# Nanobody design against a Lacimicrobium DUF3019 domain-containing protein

Target sequence: MRVYVKQKGLWLIILLILGWSQTIQAEQAGWRIKPNICVVEQMGDPCELKLNISLWGEIPDHSCLFLQDAMVECWAMPDKNISVTLEFREATVISMRDSDDRTLLQETLEVKSLSRIRQRVRTPWSVF

Starting nanobody (numbered sequentially along the chain): QVQLQESGGGLVQPGGSLRLSCAASGFTVSSYSNGWFRQAPGKEREFVAASAPGAGIKNYADSVKGRFTISTDNAKNTVYLQMNSLNSGDTAVYYCAANTNNGGLRRDPGYYGYWGQGTQVTVSS

Backbone model:
């Protein structure tokens, strides 16, 4: 009878743990927001936008949309395409949070000023 | 004690304009969520517009986009709803609402703890 100590089971456990870690990290929610930039005459001017939000991946039931810390809307099972009409005056964070208040998705809605750009740029209309 | 009093309702022709006022007492309108809701006969109360404290952040029902504007006058402690391009679908009792807990833009009327008595808006067809 041959007796030897081999840690073959340890290698299988290590491989299973590594596999589980990779599987757990592979799934992710995402979104696209159009538009995500607003151009105003001067900084501080209001911007009213209809935002079209396309969602994909796993979005938990009862997730809520926030503009900064202001709750906008919650869905039990949202459509993959959401529309909201919002007004804001400065760069503003929009986020999707789950029922445990954990941030799932986050994006900055930007505000740009025409007055700075318009004052610095000469038109190259002298070209044919 | 929080109190809300609407005014400015009335009869208007299609395409016309009205401005509703909501005089507030017992709180500062700039520190609270303020909303406008409406209810037509035989229908549920529906969201119109909301504003949150700071940054001029607002939420509108799609049906009023570009036609209605919520605003505040902090000196008068008053919330306004400017209504332009009115049509028969806008006929309803309009209610002012406020939430004292958090600055939210919620469409759910159950979010709001304080309500006015309402003002009638009628758009003649």
């Amino acid at each position: 009878m041959r007796v030897y100590v081999k840690q073959k089971g340890l290698w299988l456990i290590i491989l299973l743990i590594l596999g589980w870690s990779q599987t757990i990290q592979a799934e992710q929610a995402g979104w696209r927001i159009k538009p995500n930039i607003c151009v105003v005459e001067q900084m501080g001017d209001p911007c009213e936008l209809k935002l079209n939000i396309s969602l994909w991946g796993e979005i938990p039931d009862h997730s809520c949309l926030f503009l900064q810390d202001a709750m906008v809307e919650c869905w039990a099972m949202p459509d993959k395409n959401i529309s909201v009409t919002l007004e804001f005056r400065e760069a503003t964070v929009i986020s999707m949070r789950d029922s445990d208040d954990r941030t799932l998705l986050q994006e900055t809605l930007e505000v740009k000023s025409l007055s700075r750009i318009r004052q610095r740029v000469r038109t190259p209309w002298s070209v044919f | 004690q929080v109190q809300l009093q609407e005014s400015g309702g009335g009869l208007v022709q299609p395409g016309g304009s009205l401005r509703l006022s909501c005089a507030a007492s017992g709180f500062t309108v700039s520190s609270y969520s303020n909303g406008w809701f409406r209810q037509a006969p035989g229908k549920e109360r529906e969201f119109v517009a909301a504003s949150a404290p700071g940054a001029g952040i607002k939420n509108y029902a799609d049906s009023v986009k570009g036609r209605f504007t919520i605003s505040t006058d902090n000196a008068k402690n008053t919330v306004y709803l400017q209504m332009n391009s009115l049509n028969s679908g806008d006929t309803a009792v309009y209610y002012c609402a406020a939430n004292t807990n958090n600055g939210g833009l919620r469409r759910d009327p159950g979010y709001y703890g304080y309500w006015g008595q309402g003002t009638q808006v009628t758009v003649s067809s």

All structures and binding effects described here are computed predictions, and however plausible, none has been measured.

## CDR2 and CDR3 around target Leu67–Val72

A52Q/I57K/L105R is predicted to be strongly deleterious relative to the starting nanobody. Binder Ile57 originally rests against target Leu67 and Gln68, while binder Leu105 covers target Leu67, Ala70 and Val72 and pairs its backbone with Met71. Binder Ala52 only grazes target Ala70. The design cannot be placed reliably, possibly because it brings positive charges onto a largely hydrophobic patch. The starting nanobody remains the parent sequence.

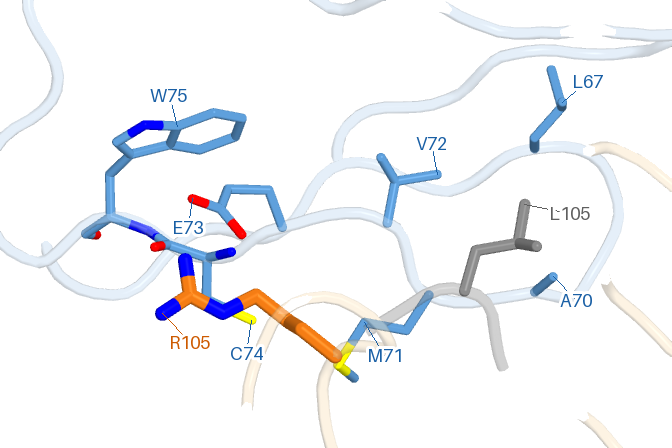
L105R overlaid on the parent pose near target Leu67 and Ala70–Trp75, with the old side chain gray, the new one orange and target residues blue. In every panel, a dashed line is a polar contact in that particular model; the text counts only contacts that most of the models share.

K58N/G103L/R106K is expected to reduce affinity sharply and is dropped. In the parent sequence, Lys58 pairs its backbone with target Glu87 and forms a salt bridge to it, which neutral asparagine cannot do. Binder Gly103 skims target Asp69 and Ala70, and binder Arg106 lies against target Met71. With no dependable model of the complex, the missing charge is only one candidate cause.

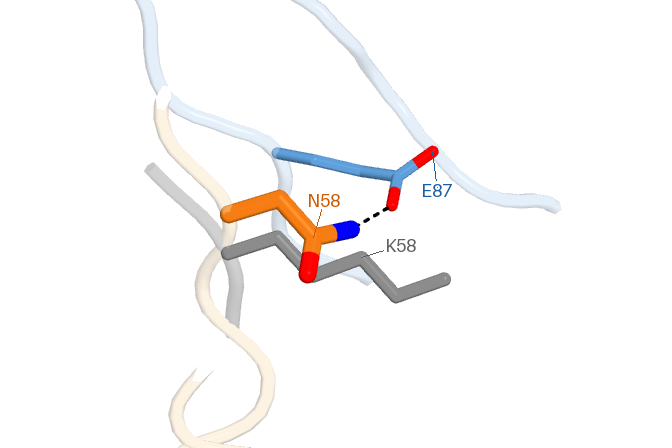
K58N beside target Glu87.

With S33A/G103N/L105I, the modelled interaction gets much weaker, and the parent sequence stands. Binder Ser33 in CDR1 has no lasting contact. The CDR3 substitutions remove a flexible glycine and put a β-branched residue where the binder backbone bonds to target Met71. This might disturb the loop's shape, but no reliable pose is available to show it.

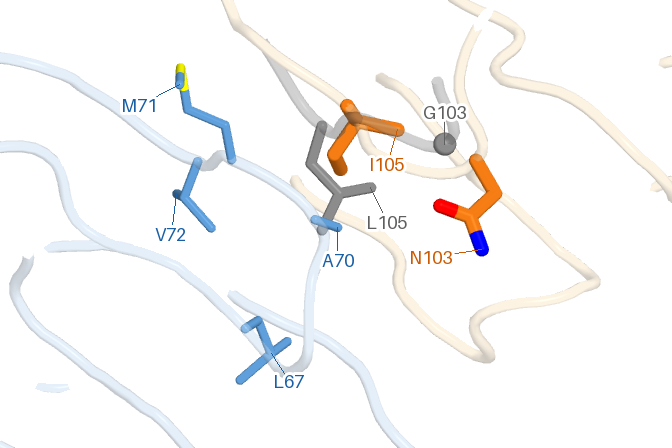
L105I and G103N overlaid on the parent pose, with target Leu67 and Ala70–Val72.

A55L/G104D is predicted to boost binding greatly and becomes the parent sequence. In CDR2, Ala55 only brushes target Arg89 and Glu90, whereas leucine packs against target Ala70, as binder Ile57 now does too. Binder Asp104, like the glycine before it, makes little contact. Binder Arg106 gains target Glu73 and Cys74 but loses its backbone bond to Met71, and binder Leu105 leaves target Val72. Better nonpolar coverage of target Ala70 may explain the gain, though neither substitution is tested alone.

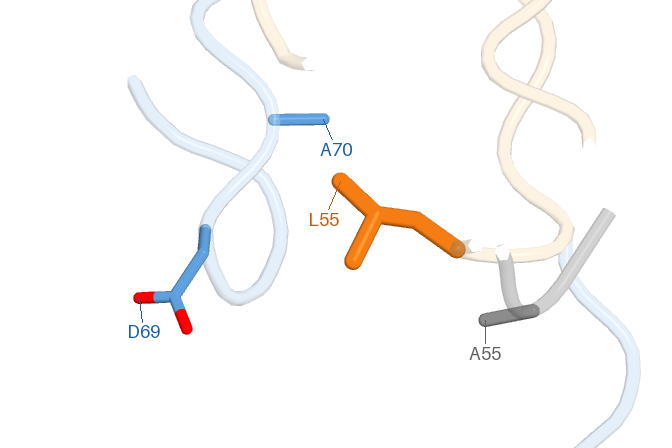
A55L near target Asp69 and Ala70, with the old binder overlaid on the new pose.

## The target's Thr85–Phe88 and Ala70–Cys74 strands

G56K/N59H is predicted to be very harmful and is not kept. Binder Gly56 sits at the edge of target Glu87 and Phe88, while binder Asn59 touches target Leu86 and hydrogen-bonds to the Val72 backbone. The design has no trustworthy pose. Lysine may not fit where glycine does, or histidine may fail to reproduce the amide's hydrogen bond.

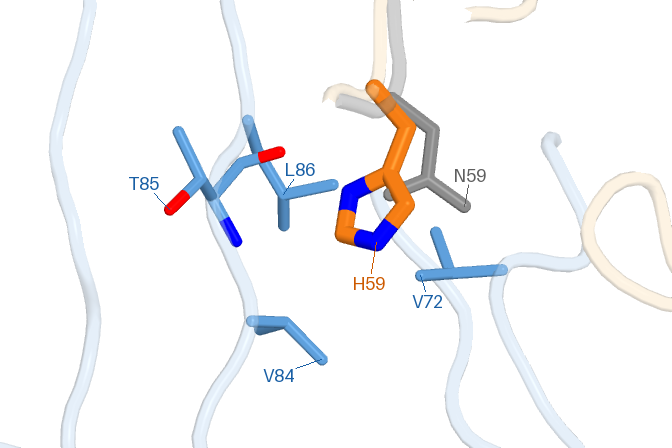
N59H overlaid on the parent pose, with target Val72 and Val84–Leu86.

A large loss of affinity is expected for L55F/G56P/R106L, so the parent sequence stays. The substitutions replace the leucine on target Ala70, the neighboring glycine, and the arginine spanning target Met71, Glu73 and Cys74. Proline restricts the backbone and phenylalanine adds bulk, so CDR2 may be distorted, but the complex is too uncertain to show what changes.

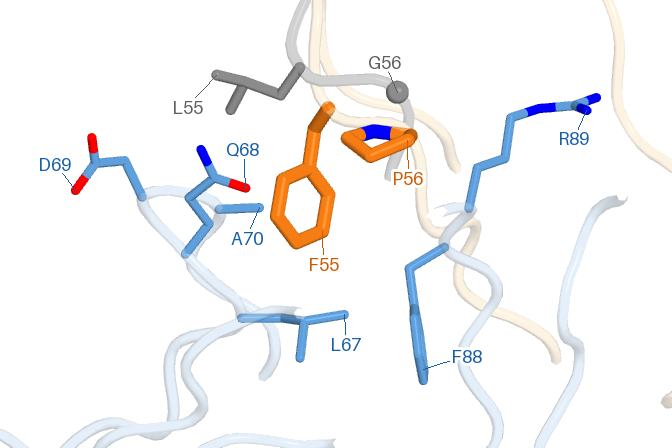
L55F and G56P overlaid on the parent pose, with target Leu67–Ala70, Phe88 and Arg89.

L105I/G110E is expected to enhance affinity and is carried forward. Binder Ile105 keeps the backbone bond to target Met71 and packs against Leu67 and Val72, where leucine met Ala70. Position 110 stays off the interface. Binder Asp104 now bonds to the target Met71 backbone as binder Gly103 releases it, and binder Ile57 reaches target Phe88, while both it and Leu55 loosen from target Ala70. Isoleucine may fit the hydrophobic patch better here, although its presence in S33A/G103N/L105I suggests that context matters.

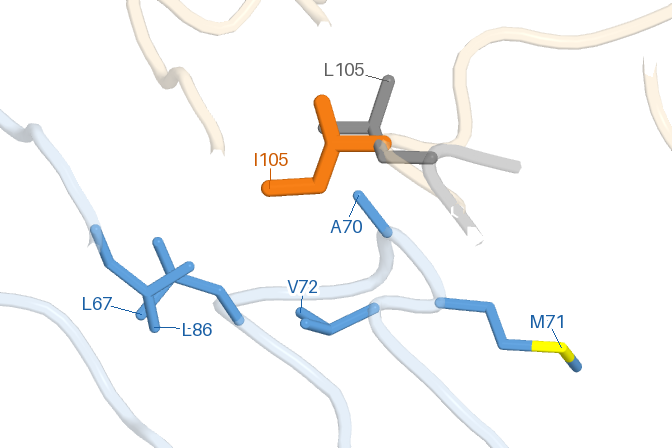
L105I among target Leu67, Ala70, Met71, Val72 and Leu86.

The modelled interaction gets far weaker with K58Y/N59Y/D104I, which is discarded. The nanobody adopts a different pose, and its Tyr58 retains none of lysine's contacts with target Glu87. Binder Tyr59 lies against target Phe66, Met71 and Cys74 instead of Leu86. Binder Ile104 meets target Glu73 and Trp75 in place of aspartate's bond to Met71. The new hydrophobic contacts apparently do not compensate for the lost strand pairing and salt bridge.

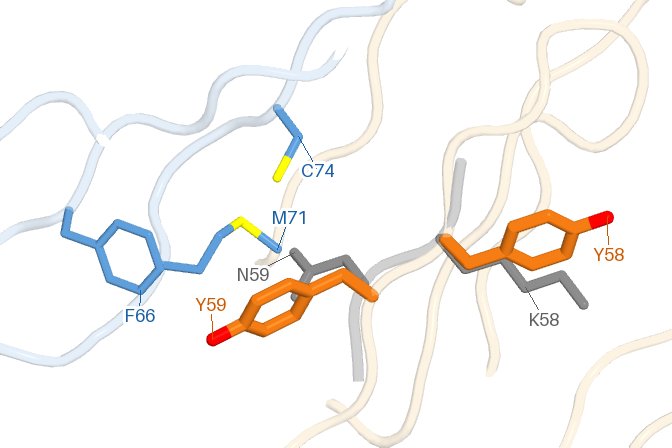
N59Y and K58Y with target Phe66, Met71 and Cys74, the old binder overlaid on the new pose.

G56R/I57K/R107H is predicted to diminish binding severely, leaving the parent sequence in place. Before the change, binder Ile57 nestles against target Leu67 and Phe88, binder Gly56 skirts target Glu87–Arg89, and binder Arg107 forms a salt bridge with target Glu73. No clear pose emerges afterward. As in the earlier design containing I57K, a charge facing hydrophobic residues is a plausible liability.

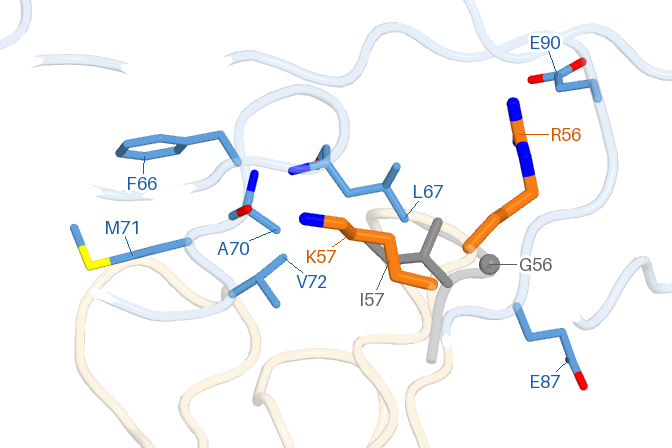
I57K and G56R overlaid on the parent pose, with target residues including Leu67, Ala70, Glu87 and Glu90.

L55V/K58H is predicted to be highly deleterious and is set aside. Binder Leu55 has only a glancing contact with target Ala70 in this parent sequence, so suspicion falls more on binder Lys58. Histidine is shorter and mostly uncharged, making it a poor salt-bridge partner for target Glu87. The design yields no reliable structure to confirm this.

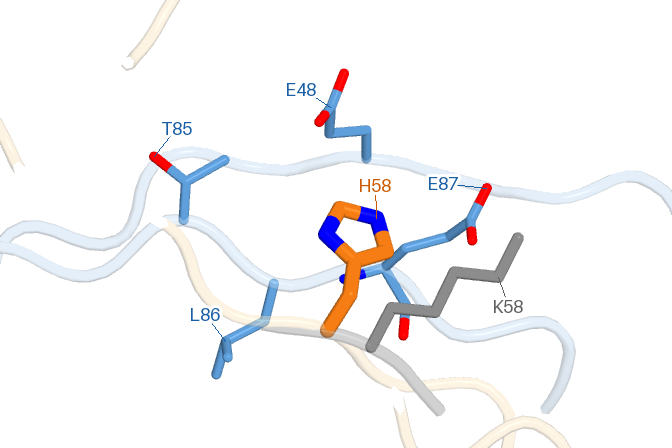
K58H with target Glu48 and Thr85–Glu87.

## CDR3 along target Asp69–Cys74

For D104S/R106I, affinity is expected to fall steeply, and neither substitution is retained. Both original residues lie against target Met71, and binder Asp104 also hydrogen-bonds to its backbone. The new binding mode is unresolved. Shorter side chains may support this stretch of CDR3 less well on the target strand.

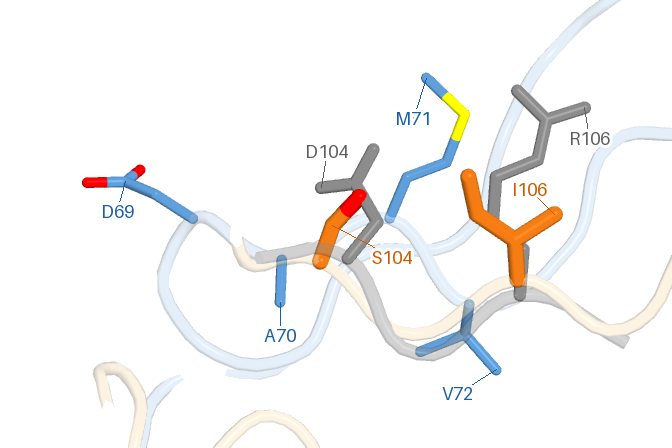
D104S and R106I overlaid on the parent pose, with target Asp69–Val72.

The modelled interaction gets stronger with N102P/G103N/R107S, which becomes the parent sequence. Where glycine hardly reaches target Ala70, binder Asn103 contacts target Asp69 and pairs its backbone with Met71. Binder Ser107 exchanges arginine's salt bridge to target Glu73 for backbone and side-chain hydrogen bonds to the same residue. Binder Leu55 and Ile57 settle back onto target Ala70, while binder Asp62 loses hydrogen bonds to target Ser83 and Thr85. Binder Pro102 makes no stable contact but may stiffen the loop, and the credit belongs to the combination.

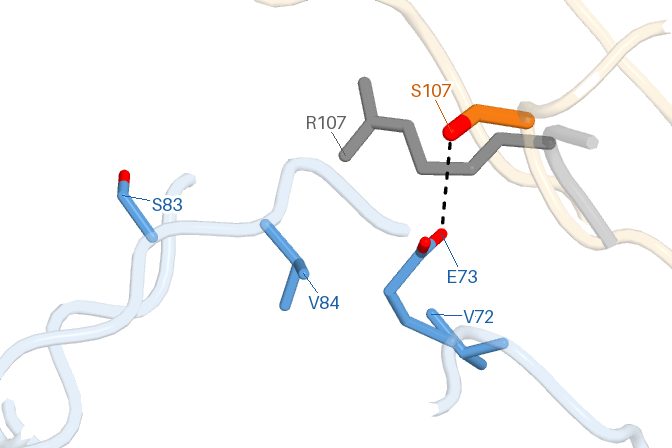
R107S with target Val72, Glu73, Ser83 and Val84.

I57W/R106I is predicted to be strongly harmful and is rejected. Binder Trp57 adds target Gln68 and Phe88 to isoleucine's contacts with Leu67 and Ala70. However, binder Leu55 comes off target Asp69 and Ala70, and binder Asn103 also loses target Asp69. Binder Ile106 keeps the backbone bond to target Met71 but no longer reaches Cys74. The large indole may displace its neighbors, and the shorter side chain at 106 may contribute.

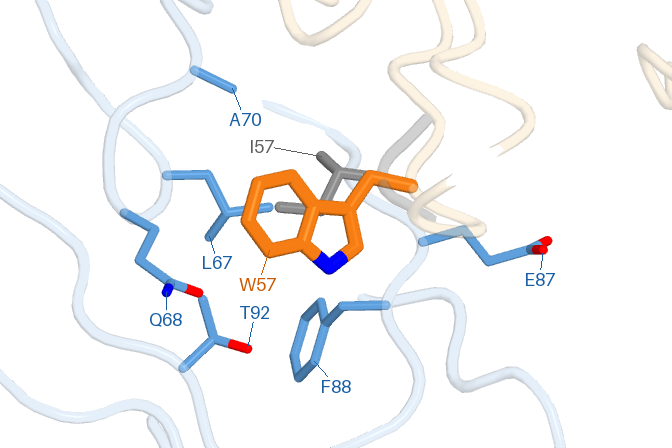
I57W among target Leu67, Gln68, Ala70, Glu87, Phe88 and Thr92.

## CDR1 and the interface rim

Y32F/T100P/S107R is predicted to be neutral, so the parent sequence is unchanged. Binder positions 32 and 100 have no persistent contact before or after. The restored Arg107 lacks serine's hydrogen bonds to target Glu73 and only brushes the surface, without recovering its earlier salt bridge. Binder Asp62 trades a salt bridge with target Lys50 for hydrogen bonds to Ser83 and Thr85. These polar exchanges may roughly cancel.

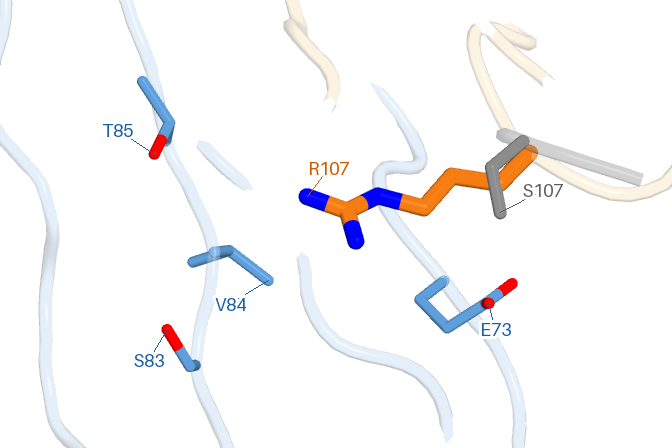
S107R with target Glu73 and Ser83–Thr85.

S31T/S33A/G54S is predicted to be harmless, but offers no gain and is not adopted. None of these binder positions engages the target steadily with either side chain, which probably explains the tolerance. Each substitution in S33A/G103N/L105I has now appeared in a design predicted to be neutral or beneficial, so that earlier loss likely reflects the combination or its background.

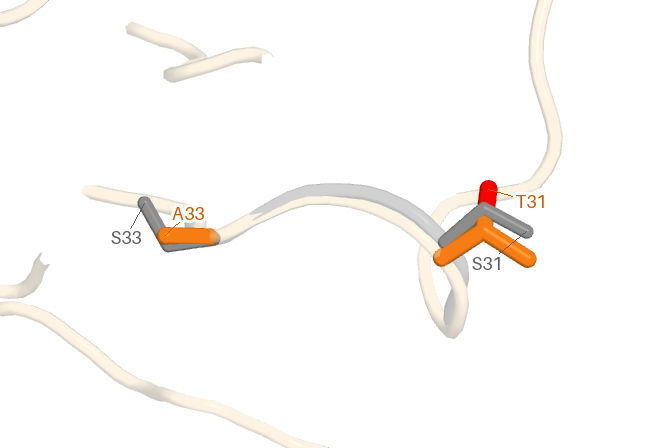
S31T and S33A, with no target residue close enough to be drawn.

## Binder position 106 and target Met71–Cys74

R106L/S107M is expected to reduce affinity and is not carried forward. Binder Leu106 still lies along target Met71, Val72 and Glu73, but lacks arginine's Cys74 contact and backbone bond to Met71. Binder Met107 touches target Glu73 without serine's hydrogen bonds. Nonpolar packing seems an inadequate replacement for polar bonds beside this acidic residue.

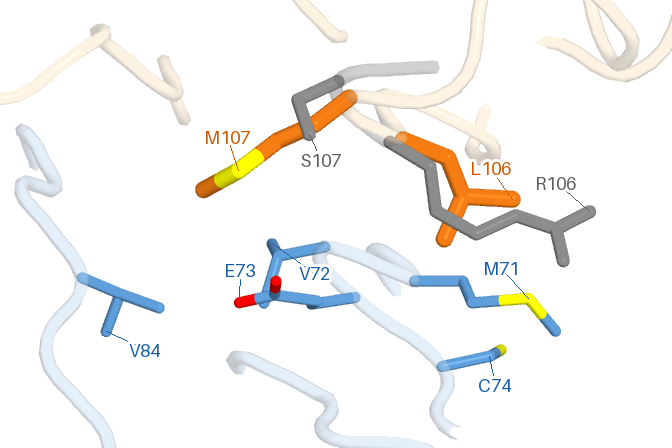
R106L and S107M with target Met71–Cys74 and Val84.

N59I/R106K is predicted to diminish binding, and the parent sequence is kept. Binder Ile59 adds target Val72 and Val84 to asparagine's Leu86 contact, and binder Lys106 preserves arginine's contacts. The only visible loss is between binder Tyr60 and target Glu48, so the contacts do not readily explain the result.

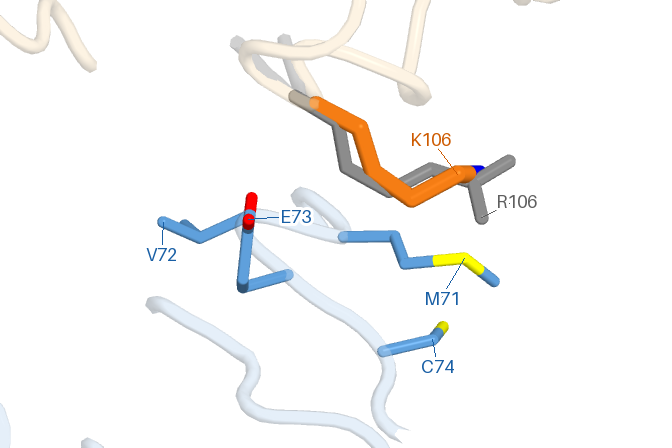
R106K along target Met71–Cys74.

With N103S/R106Y/S107G, the modelled interaction gets much weaker, and the design is dropped. In the parent sequence, Asn103 and Arg106 both pair with the backbone of target Met71, and binder Ser107 bonds to target Glu73. The design has no convincing pose. Glycine removes the hydroxyl and adds flexibility, while serine and tyrosine reshape the loop's surface, which together may undo its alignment with the strand.

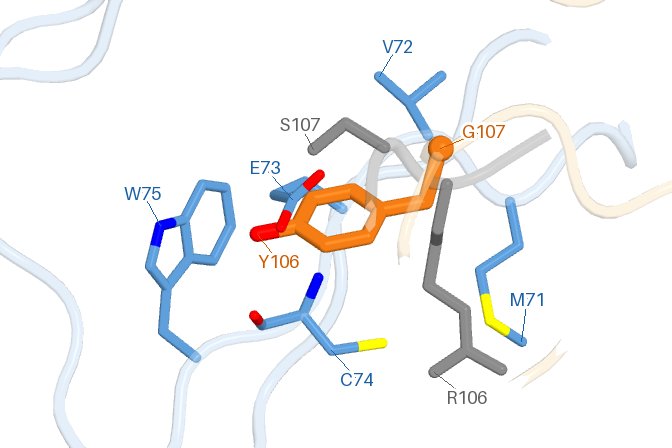
R106Y and S107G overlaid on the parent pose, with target Met71–Trp75.

## The whole interface

The best design overall combines A55L/N102P/G103N/G104D/L105I/R107S/G110E. Its interface is modelled with confidence, and it is predicted to bind far better than the starting nanobody.

Final sequence: QVQLQESGGGLVQPGGSLRLSCAASGFTVSSYSNGWFRQAPGKEREFVAASAPGLGIKNYADSVKGRFTISTDNAKNTVYLQMNSLNSGDTAVYYCAANTNPNDIRSDPEYYGYWGQGTQVTVSS

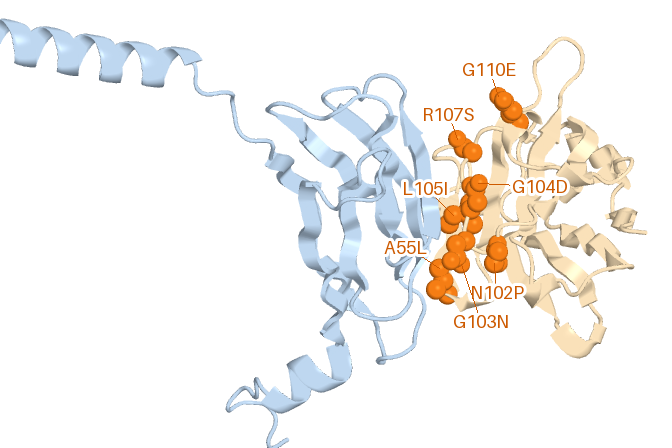
The final complex, with the target pale blue, the binder pale orange and side chains that differ from the start as orange spheres.

The predictions favor a binder that pairs its backbone with the target's strands. On one side, binder Lys58 and Tyr60 bond to target Glu87 and Thr85, with a long, positively charged side chain preferred at 58 and a small amide at 59. Framework Asp62, Lys65 and Gly66 add support around target Glu48 and Lys50. On the other side, binder Asn103, Ile105 and Arg106 bond to target Met71. Arginine appears best suited to 106, since every design replacing it is predicted to bind less well, though always alongside other substitutions. Position 107 favors a polar residue near target Glu73.

For the hydrophobic patch of target Leu67, Ala70 and Val72, the predictions favor medium-sized aliphatic side chains, namely binder Leu55, Ile57 and Ile105. Conservative changes in CDR1 appear tolerated. Although drawn from combined substitutions, the predictions argue against positive charges on this patch, bulky aromatics in CDR2, replacing binder Gly56, and giving up the salt bridge to target Glu87.